# Side-chain replacements in a minibinder against an ImmA/IrrE family metallo-endopeptidase

An arginine, one helical turn from an aspartate, marked the site examined on the target, an ImmA/IrrE family metallo-endopeptidase. The binder was a 70-residue helical minibinder. All structures and outcomes were computed, and none was tested experimentally.

Target sequence: MSIYDYAEMSPNKLLKKLDLWSVPVDLESICEKLGVETKTSTDWGKSHSGEITVDGNRKIHIWVNGFDAPNRQRFTLAHEIAHLINDIIPDLDNIGVNDSFKDEDFTLNRDGRQDPVEYRANDYAARLLMPKPLIIQHGKQLIKRLKEVLNVDKVPLTKFISSMSAEFKVSEQAMEIRLKTLDLI

Starting binder sequence: ETVELTKKEFYELDDKLDKAVDKDPKKYRNPRNDFFDKFYKEIQGLGSSGKLEVSKKQYEKYLKAVKEAE

Predicted structure:
């Protein structure tokens, strides 16, 4: 299966095609199965969170800022996978040696002032990390478990968000935004 | 003439357009990107009771694309 076959796949299709439909989502295995190397950089300071490059042998490298928190590194990796699938693979033959896509995404809570490509990448990243069917499935299971463990009829929203974010390995803010976007809270 | 969409209805339609892209990227990428790009910023600023206005002509084109792909 050629890397070109993955061009423009939705997050759900990508995860199912690669047999990575799980919680938490294993982003490193996505890259491994696509033949894409992931690296961390400590040379960027706070200038940017991630970068994707194509070298002289057309090998694709994704870099994330090694000083970012682990869940921020996960979001950055998901964001760069979005660019790989939607922006690089479809145009791979036209990308020059040592070209790079630098991303200025320093937070998971974007205010929407980026160009459309960055909006789509952030949306894709959220959907990749937190697929709607898995959110619904795991949310229902978690509510049932928390009601029993806490001996309550109604689970506090803050406890639900913190527990869901831990299961999906995302920040509480990212999980809250996702749940609101899906109209589940 | 416009159609009003809640935040939920916007994302439901976007999800269906994205599934259409999965079936035929060359045919449906531009309709999906047009829909998402035009309204995403506005949707992020809406409260729970807010509604997005979409021209009826454009809305019917998006629905046609979804139905065709299904």
């Amino acid at each position: 299966m050629s890397i070109y076959d993955y061009a423009e796949m939705s997050p759900n299709k990508l995860l199912k095609k690669l047999d990575l439909w799980s919680v938490p989502v294993d982003l490193e295995s996505i890259c491994e199965k696509l033949g894409v190397e992931t690296k961390t950089s400590t040379d960027w300071g706070k200038s940017h969170s991630g970068e994707i490059t194509v070298d002289g042998n057309r090998k694709i490298h994704i870099w994330v800022n090694g000083f970012d928190a682990p869940n921020r590194q996960r979001f950055t990796l998901a964001h760069e996978i979005a660019h790989l699938i939607n922006d690089i693979i479809p145009d791979l033959d036209n990308i020059g040696v040592n070209d790079s896509f630098k991303d200025e995404d320093f937070t998971l809570n974007r205010d929407g002032r980026q160009d459309p490509v960055e909006y789509r990448a952030n949306d894709y990243a959220a959907r990749l990390l937190m697929p709607k069917p898995l959110i619904i499935q795991h949310g229902k299971q978690l509510i049932k478990r928390l009601k029993e463990v806490l001996n309550v009829d109604k689970v506090p929203l803050t406890k639900f968000i913190s527990s869901m974010s831990a299961e999906f390995k995302v920040s509480e803010q990212a999980m809250e935004i996702r749940l609101k976007t899906l109209d589940l809270i | 003439e416009t159609v009003e969409l809640t935040k939920k209805e916007f994302y439901e339609l976007d999800d269906k357009l994205d599934k259409a892209v999965d079936k035929d990227p060359k045919k449906y990428r531009n309709p999906r990107n047009d829909f998402f790009d035009k309204f995403y910023k506005e949707i992020q600023g809406l409260g729970s009771s807010g509604k997005l206005e979409v021209s009826k002509k454009q809305y019917e084109k998006y629905l046609k694309a979804v139905k065709e792909a299904e």

That arginine, Arg127, shared a target helix with Pro116, Tyr119, Arg120, Asp123 and Tyr124. Each design made replacements in the binder and was compared with the parent sequence, the best found up to that point. The starting sequence had no reliably predicted binding mode.

## The binder's first and second helices

The first design combined Tyr11Arg and Phe36His, at positions with no assignable contacts. It ranked worse. Its placement also remained uncertain, leaving no structural explanation.

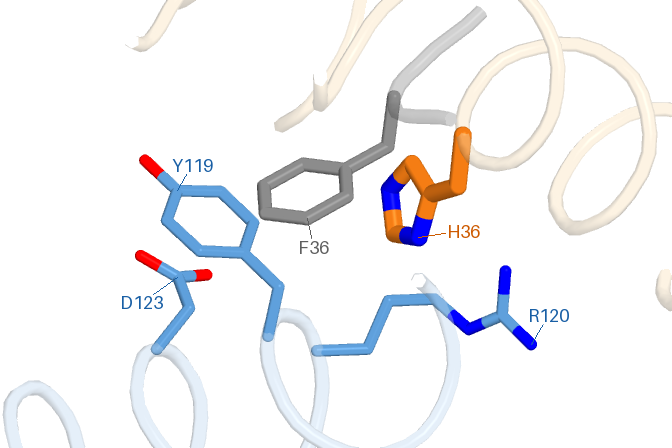
Phe36His near target Tyr119, Arg120 and Asp123, with the old side chain gray, the new one orange and target residues blue. In every panel, a dashed line is a polar contact in that particular model; the text counts only contacts that most of the models share.

Asp18Gln and Arg29Ile came next, again with no known contacts for the old residues. The design ranked far better and became the parent sequence. It adopted a defined position, with Gln18 grazing target Ser10 and Arg127 and Ile29 resting against target Glu8. Neither replacement could be credited alone.

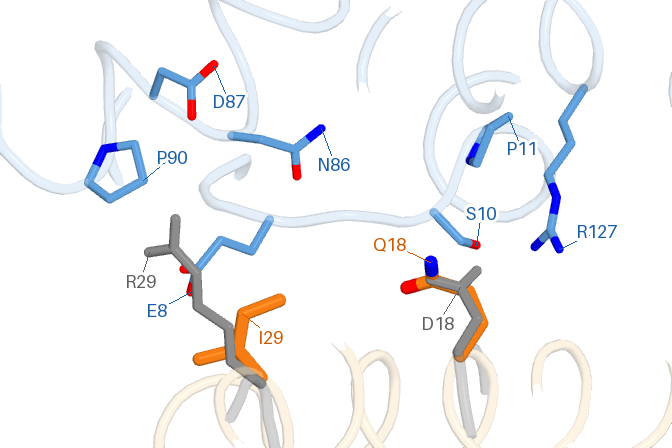
Arg29Ile and Asp18Gln, with target residues including Glu8, Ser10 and Arg127.

Arg32Met and Tyr40His changed an arginine that paired with target Asp123, close to the like-charged Arg127, and a tyrosine lying against target Tyr119. Together they were predicted to destabilize the complex greatly. The binding mode became uncertain, possibly through loss of the salt bridge, the aromatic contact or both.

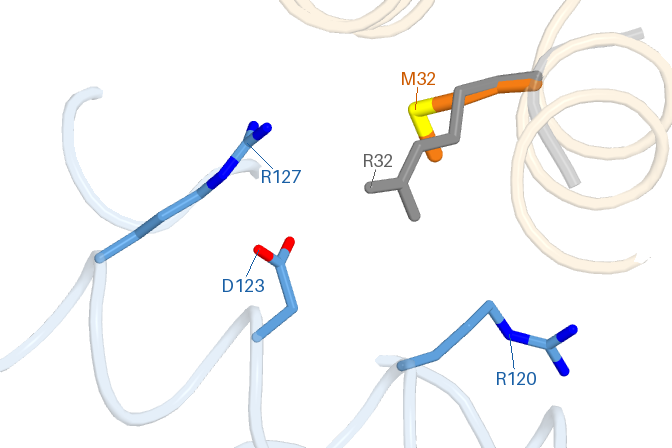
Arg32Met, overlaid on the parent's pose, with target Arg120, Asp123 and Arg127.

Pro25Ala was paired with Asp37Thr. Pro25 had brushed target Ala7 and Glu8, while Asp37 had contacted target Pro116 and formed a salt bridge with Arg120. The design ranked far worse, and no dependable placement emerged. Threonine could not supply the charge pairing, although losing the rigid proline may also have mattered.

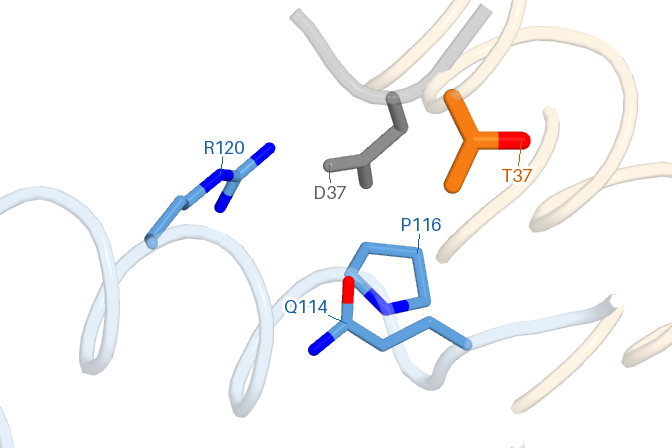
Asp37Thr with target Gln114, Pro116 and Arg120.

## Around target Arg127 and Glu8

Gln18Tyr altered a residue in only marginal contact with target Ser10 and Arg127. This single replacement ranked far better and was carried forward. The tyrosine lay against target Ser10, Pro11 and Arg127, and binder Asp22 gained contact with Ser10. A broad ring probably covered the proline and arginine surfaces better than glutamine could.

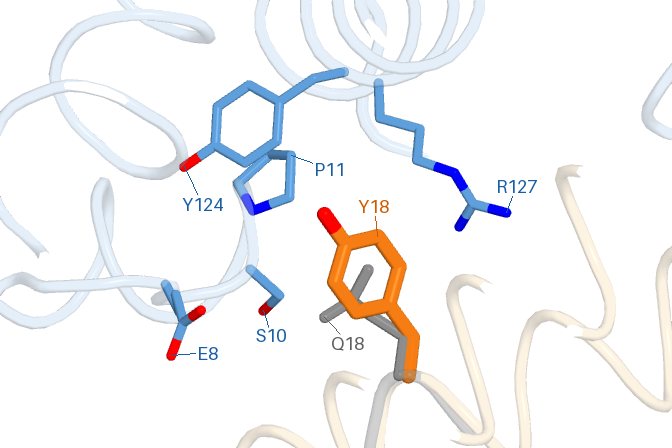
Gln18Tyr with target Glu8, Ser10, Pro11, Tyr124 and Arg127.

The next design combined Asp14Leu, Ile29Arg and Pro31Ala. Asp14 had paired with target Arg127 but sat near the like-charged Asp123, Ile29 had contacted target Glu8, and Pro31 had no persistent partner. The combination was predicted to stabilize the complex and became the parent sequence.

Leu14 only skimmed Asp123 and Arg127, and Ala31 made no lasting contact. The restored Arg29 formed a salt bridge with Glu8, as did binder Arg32, which left Asp123. Binder Tyr18 gained a hydrogen bond to Asp123. Reduced repulsion and better charge pairing were plausible causes, but were not separated.

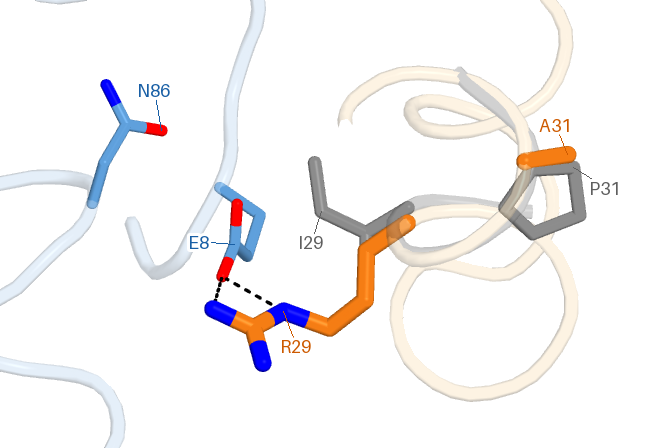
Ile29Arg and Pro31Ala with target Glu8 and Asn86.

Tyr18Glu, Asn33Ser and Ile43Ala were then introduced together. Besides its hydrogen bond, Tyr18 had contacted target Ser10, Pro11, Tyr124 and Arg127. Asn33 had rested on target Arg120, and Ile43 had no regular partner. The result ranked far worse. Glu18 paired with Arg127 and still met Ser10, but lost the ring's other contacts, while Ser33 scarcely reached Arg120. Binder Asp15 and Lys8 lost their salt bridges to target Arg127 and Asp183, respectively. Reduced packing probably contributed.

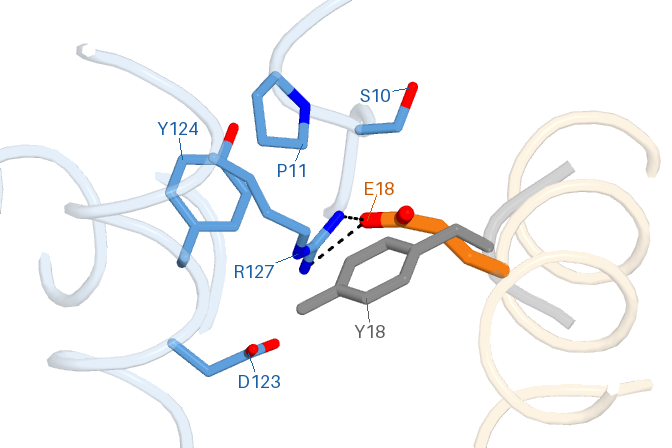
Tyr18Glu with target Ser10, Pro11, Asp123, Tyr124 and Arg127.

Leu14Arg, Tyr18Asp and Lys57Glu changed the lightly engaged leucine, the same tyrosine and a third-helix lysine without steady target contact. A large destabilization was predicted. Arg14 paired with target Asp123 but pressed against the like-charged Arg127, and Asp18 made only a salt bridge to Arg127. Binder Lys8 and Asp15 again lost their pairings. The new charges apparently could not offset these losses.

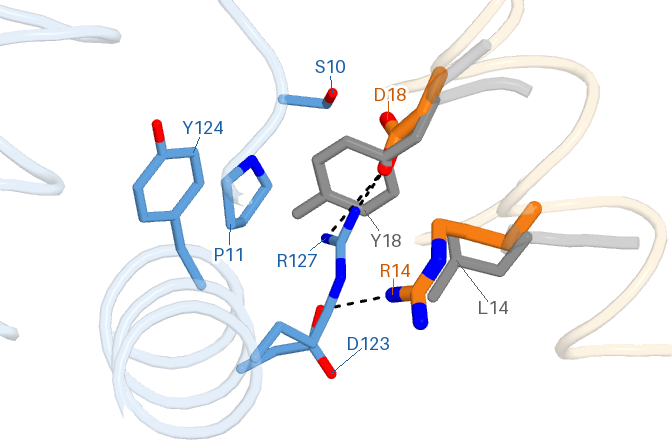
Tyr18Asp and Leu14Arg with target Ser10, Pro11, Asp123, Tyr124 and Arg127.

## Around target Tyr119 and Arg120

Pro25Leu and Phe36His replaced a proline seated on target Glu8 and a phenylalanine spanning target Tyr119, Arg120 and Asp123. This design ranked far worse, and its position could not be predicted reliably. Polar histidine may have suited that surface poorly, or the proline may have been needed to shape the binder.

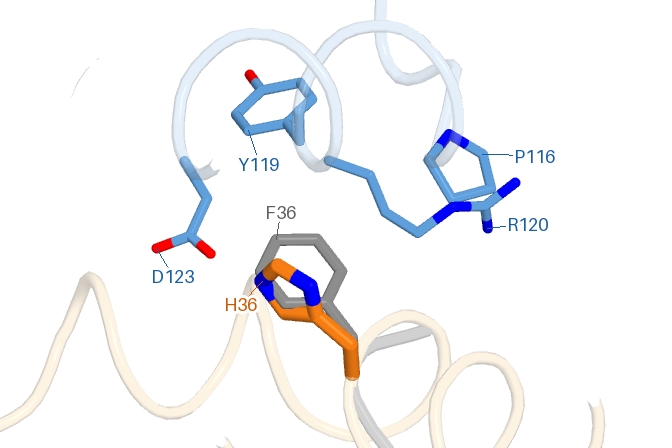
Phe36His, overlaid on the parent's pose, with target Pro116, Tyr119, Arg120 and Asp123.

Tyr11Phe, at a residue touching target Thr181, accompanied Phe36Leu, at the ring spanning Tyr119, Arg120 and Asp123. The ranking was about the same, and the parent sequence was kept. Phe11 still met Thr181, and Leu36 retained Tyr119 and Arg120. Nonpolar bulk therefore seemed sufficient at both positions.

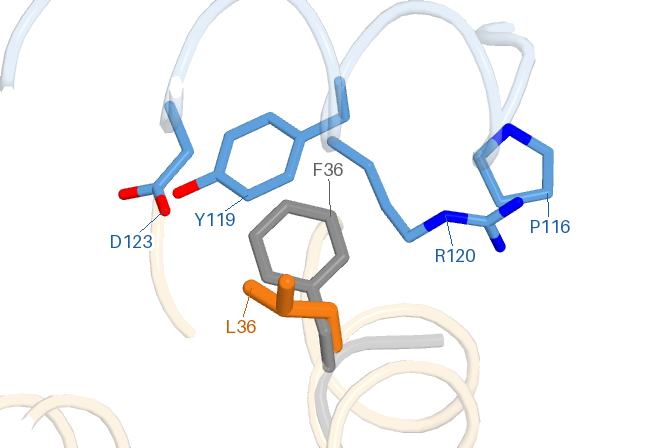
Phe36Leu with target Pro116, Tyr119, Arg120 and Asp123.

Asp37Tyr exchanged the aspartate that lay on target Pro116 and paired with Arg120. On its own, it was predicted to destabilize the complex strongly. Tyrosine kept the proline contact but offered Arg120 only a hydrogen bond. Binder Arg32 came close to Arg120, and the Lys8 salt bridge disappeared. As the earlier threonine had suggested, this position probably needed a negative charge.

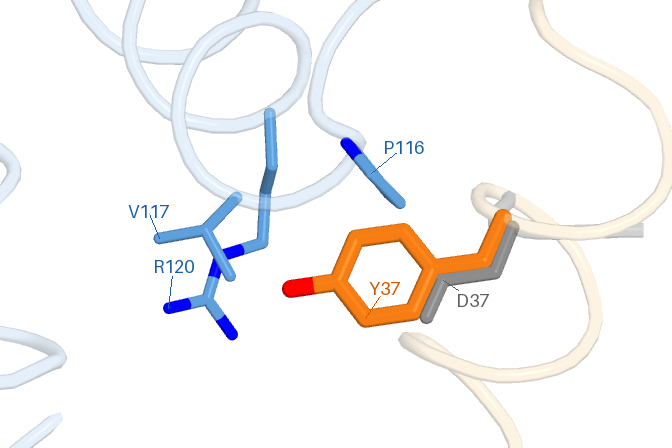
Asp37Tyr with target Pro116, Val117 and Arg120.

Asn33Asp added a charge to the residue resting on target Arg120. It ranked far worse. Asp33 formed a salt bridge with Arg120, while binder Lys8 lost its own with target Asp183. The local contacts did not explain the decline, although crowding of negative charge beside binder Asp37 was possible.

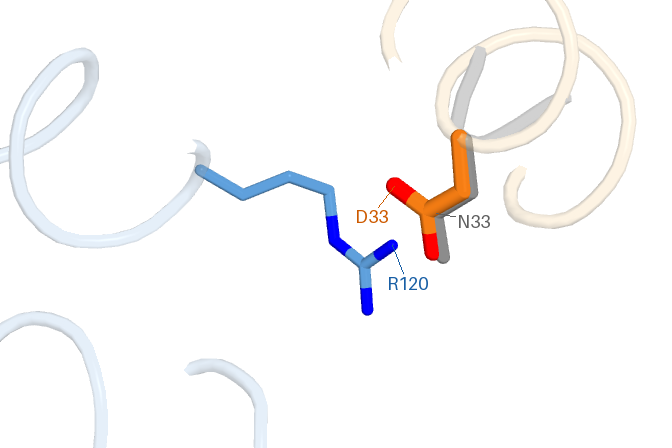
Asn33Asp with target Arg120.

## The flanks and center of the interface

Tyr11Arg, now made alone, replaced the ring touching target Thr181. The prediction was a marked destabilization. Arginine still reached Thr181, but binder Lys8 left target Asp183 and binder Tyr40 left target Pro116. Since phenylalanine had been tolerated, the likely cause was the lost ring or the added positive charge near Lys8.

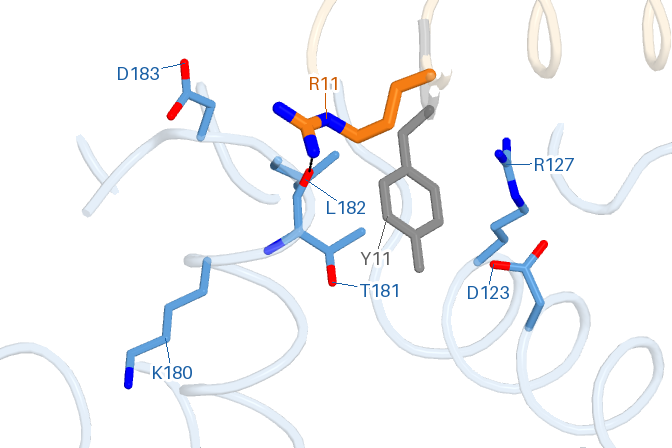
Tyr11Arg with target residues including Arg127, Thr181 and Asp183.

Leu14Val and Tyr40Gln were made together. Leu14 had grazed target Asp123 and Arg127, while Tyr40 had contacted target Pro116 and Tyr119 and hydrogen-bonded to the Gln114 backbone. The pair ranked worse. Val14 made similarly faint contacts, Gln40 kept only Tyr119, and binder Tyr18 lost its hydrogen bond to Asp123. Glutamine's poorer coverage was a likely, though unisolated, cause.

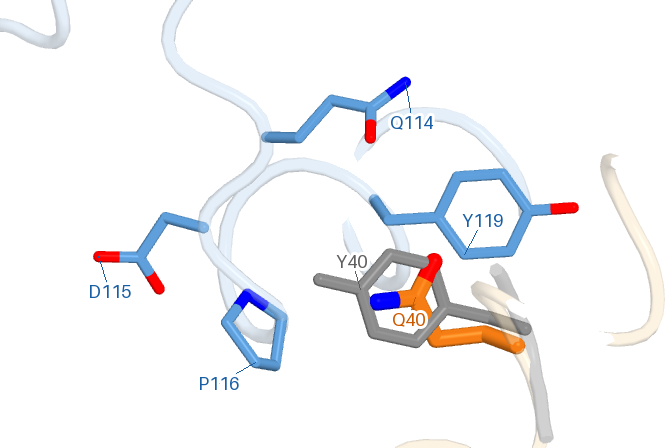
Tyr40Gln with target Gln114, Asp115, Pro116 and Tyr119.

Tyr18Asp by itself changed the residue contacting target Ser10, Pro11, Asp123, Tyr124 and Arg127. The design ranked far worse. Asp18 made only a salt bridge with Arg127, apparently displacing binder Asp15, and binder Arg32 moved from target Glu8 back to Asp123. Together with the glutamine and glutamate designs, this suggested that aromatic coverage mattered more here than opposite charge.

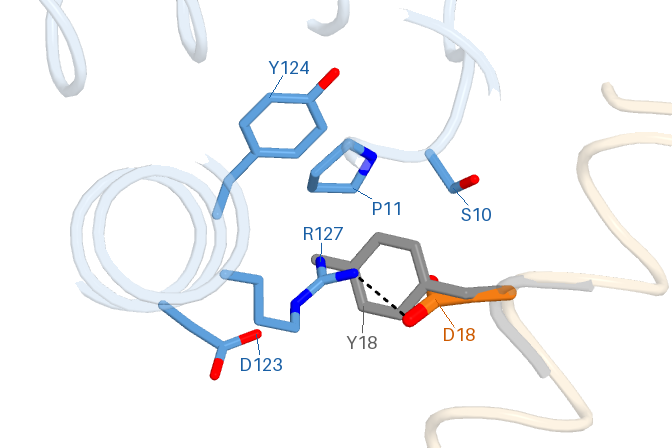
Tyr18Asp with target Ser10, Pro11, Asp123, Tyr124 and Arg127.

Lys41Glu reversed the charge of a residue that lightly touched target Gln114. Predicted stability was essentially unchanged, and the parent sequence stayed. Glu41 met target Tyr119, while binder Tyr40 lost contact with target Pro116. This peripheral position seemed indifferent to the sign of its charge.

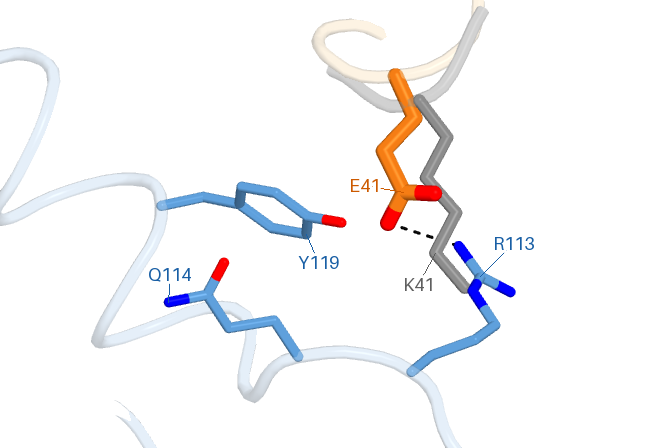
Lys41Glu with target Arg113, Gln114 and Tyr119.

## The interface as a whole

The best design differed from the start by Asp14Leu, Asp18Tyr and Pro31Ala. It ranked far better than the start and had a confidently predicted interface.

Final binder sequence: ETVELTKKEFYELLDKLYKAVDKDPKKYRNARNDFFDKFYKEIQGLGSSGKLEVSKKQYEKYLKAVKEAE

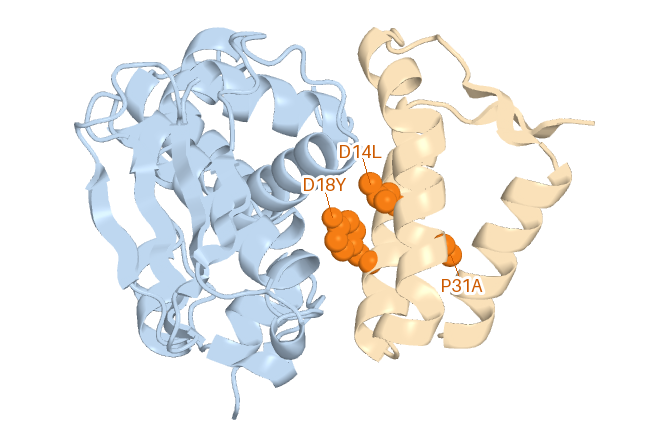
The final complex, with the target pale blue, the binder pale orange and side chains differing from the start as orange spheres.

On the binder's first helix, the predictions favored tyrosine at position 18, covering target Pro11, Tyr124 and Arg127 and hydrogen-bonding to Asp123. They also favored an aromatic ring at 11 against target Thr181. In the best model, binder Lys8 and Asp15 paired with target Asp183 and Arg127, respectively, binder Asp22 hydrogen-bonded to target Ser10, and position 14 was uncharged.

On the second helix, they favored aspartate at 37 and neutral asparagine at 33, both facing target Arg120. Evidence from combined replacements also supported proline at 25, arginines at 29 and 32 near target Glu8, phenylalanine or leucine at 36, and tyrosine at 40 against target Pro116 and Tyr119.

The predictions argued against acids at 18 or 33, arginine at 11, loss of the charge at 37 and, less certainly, histidine at 36. A new salt bridge did not make up for lost packing or disrupted pairings elsewhere.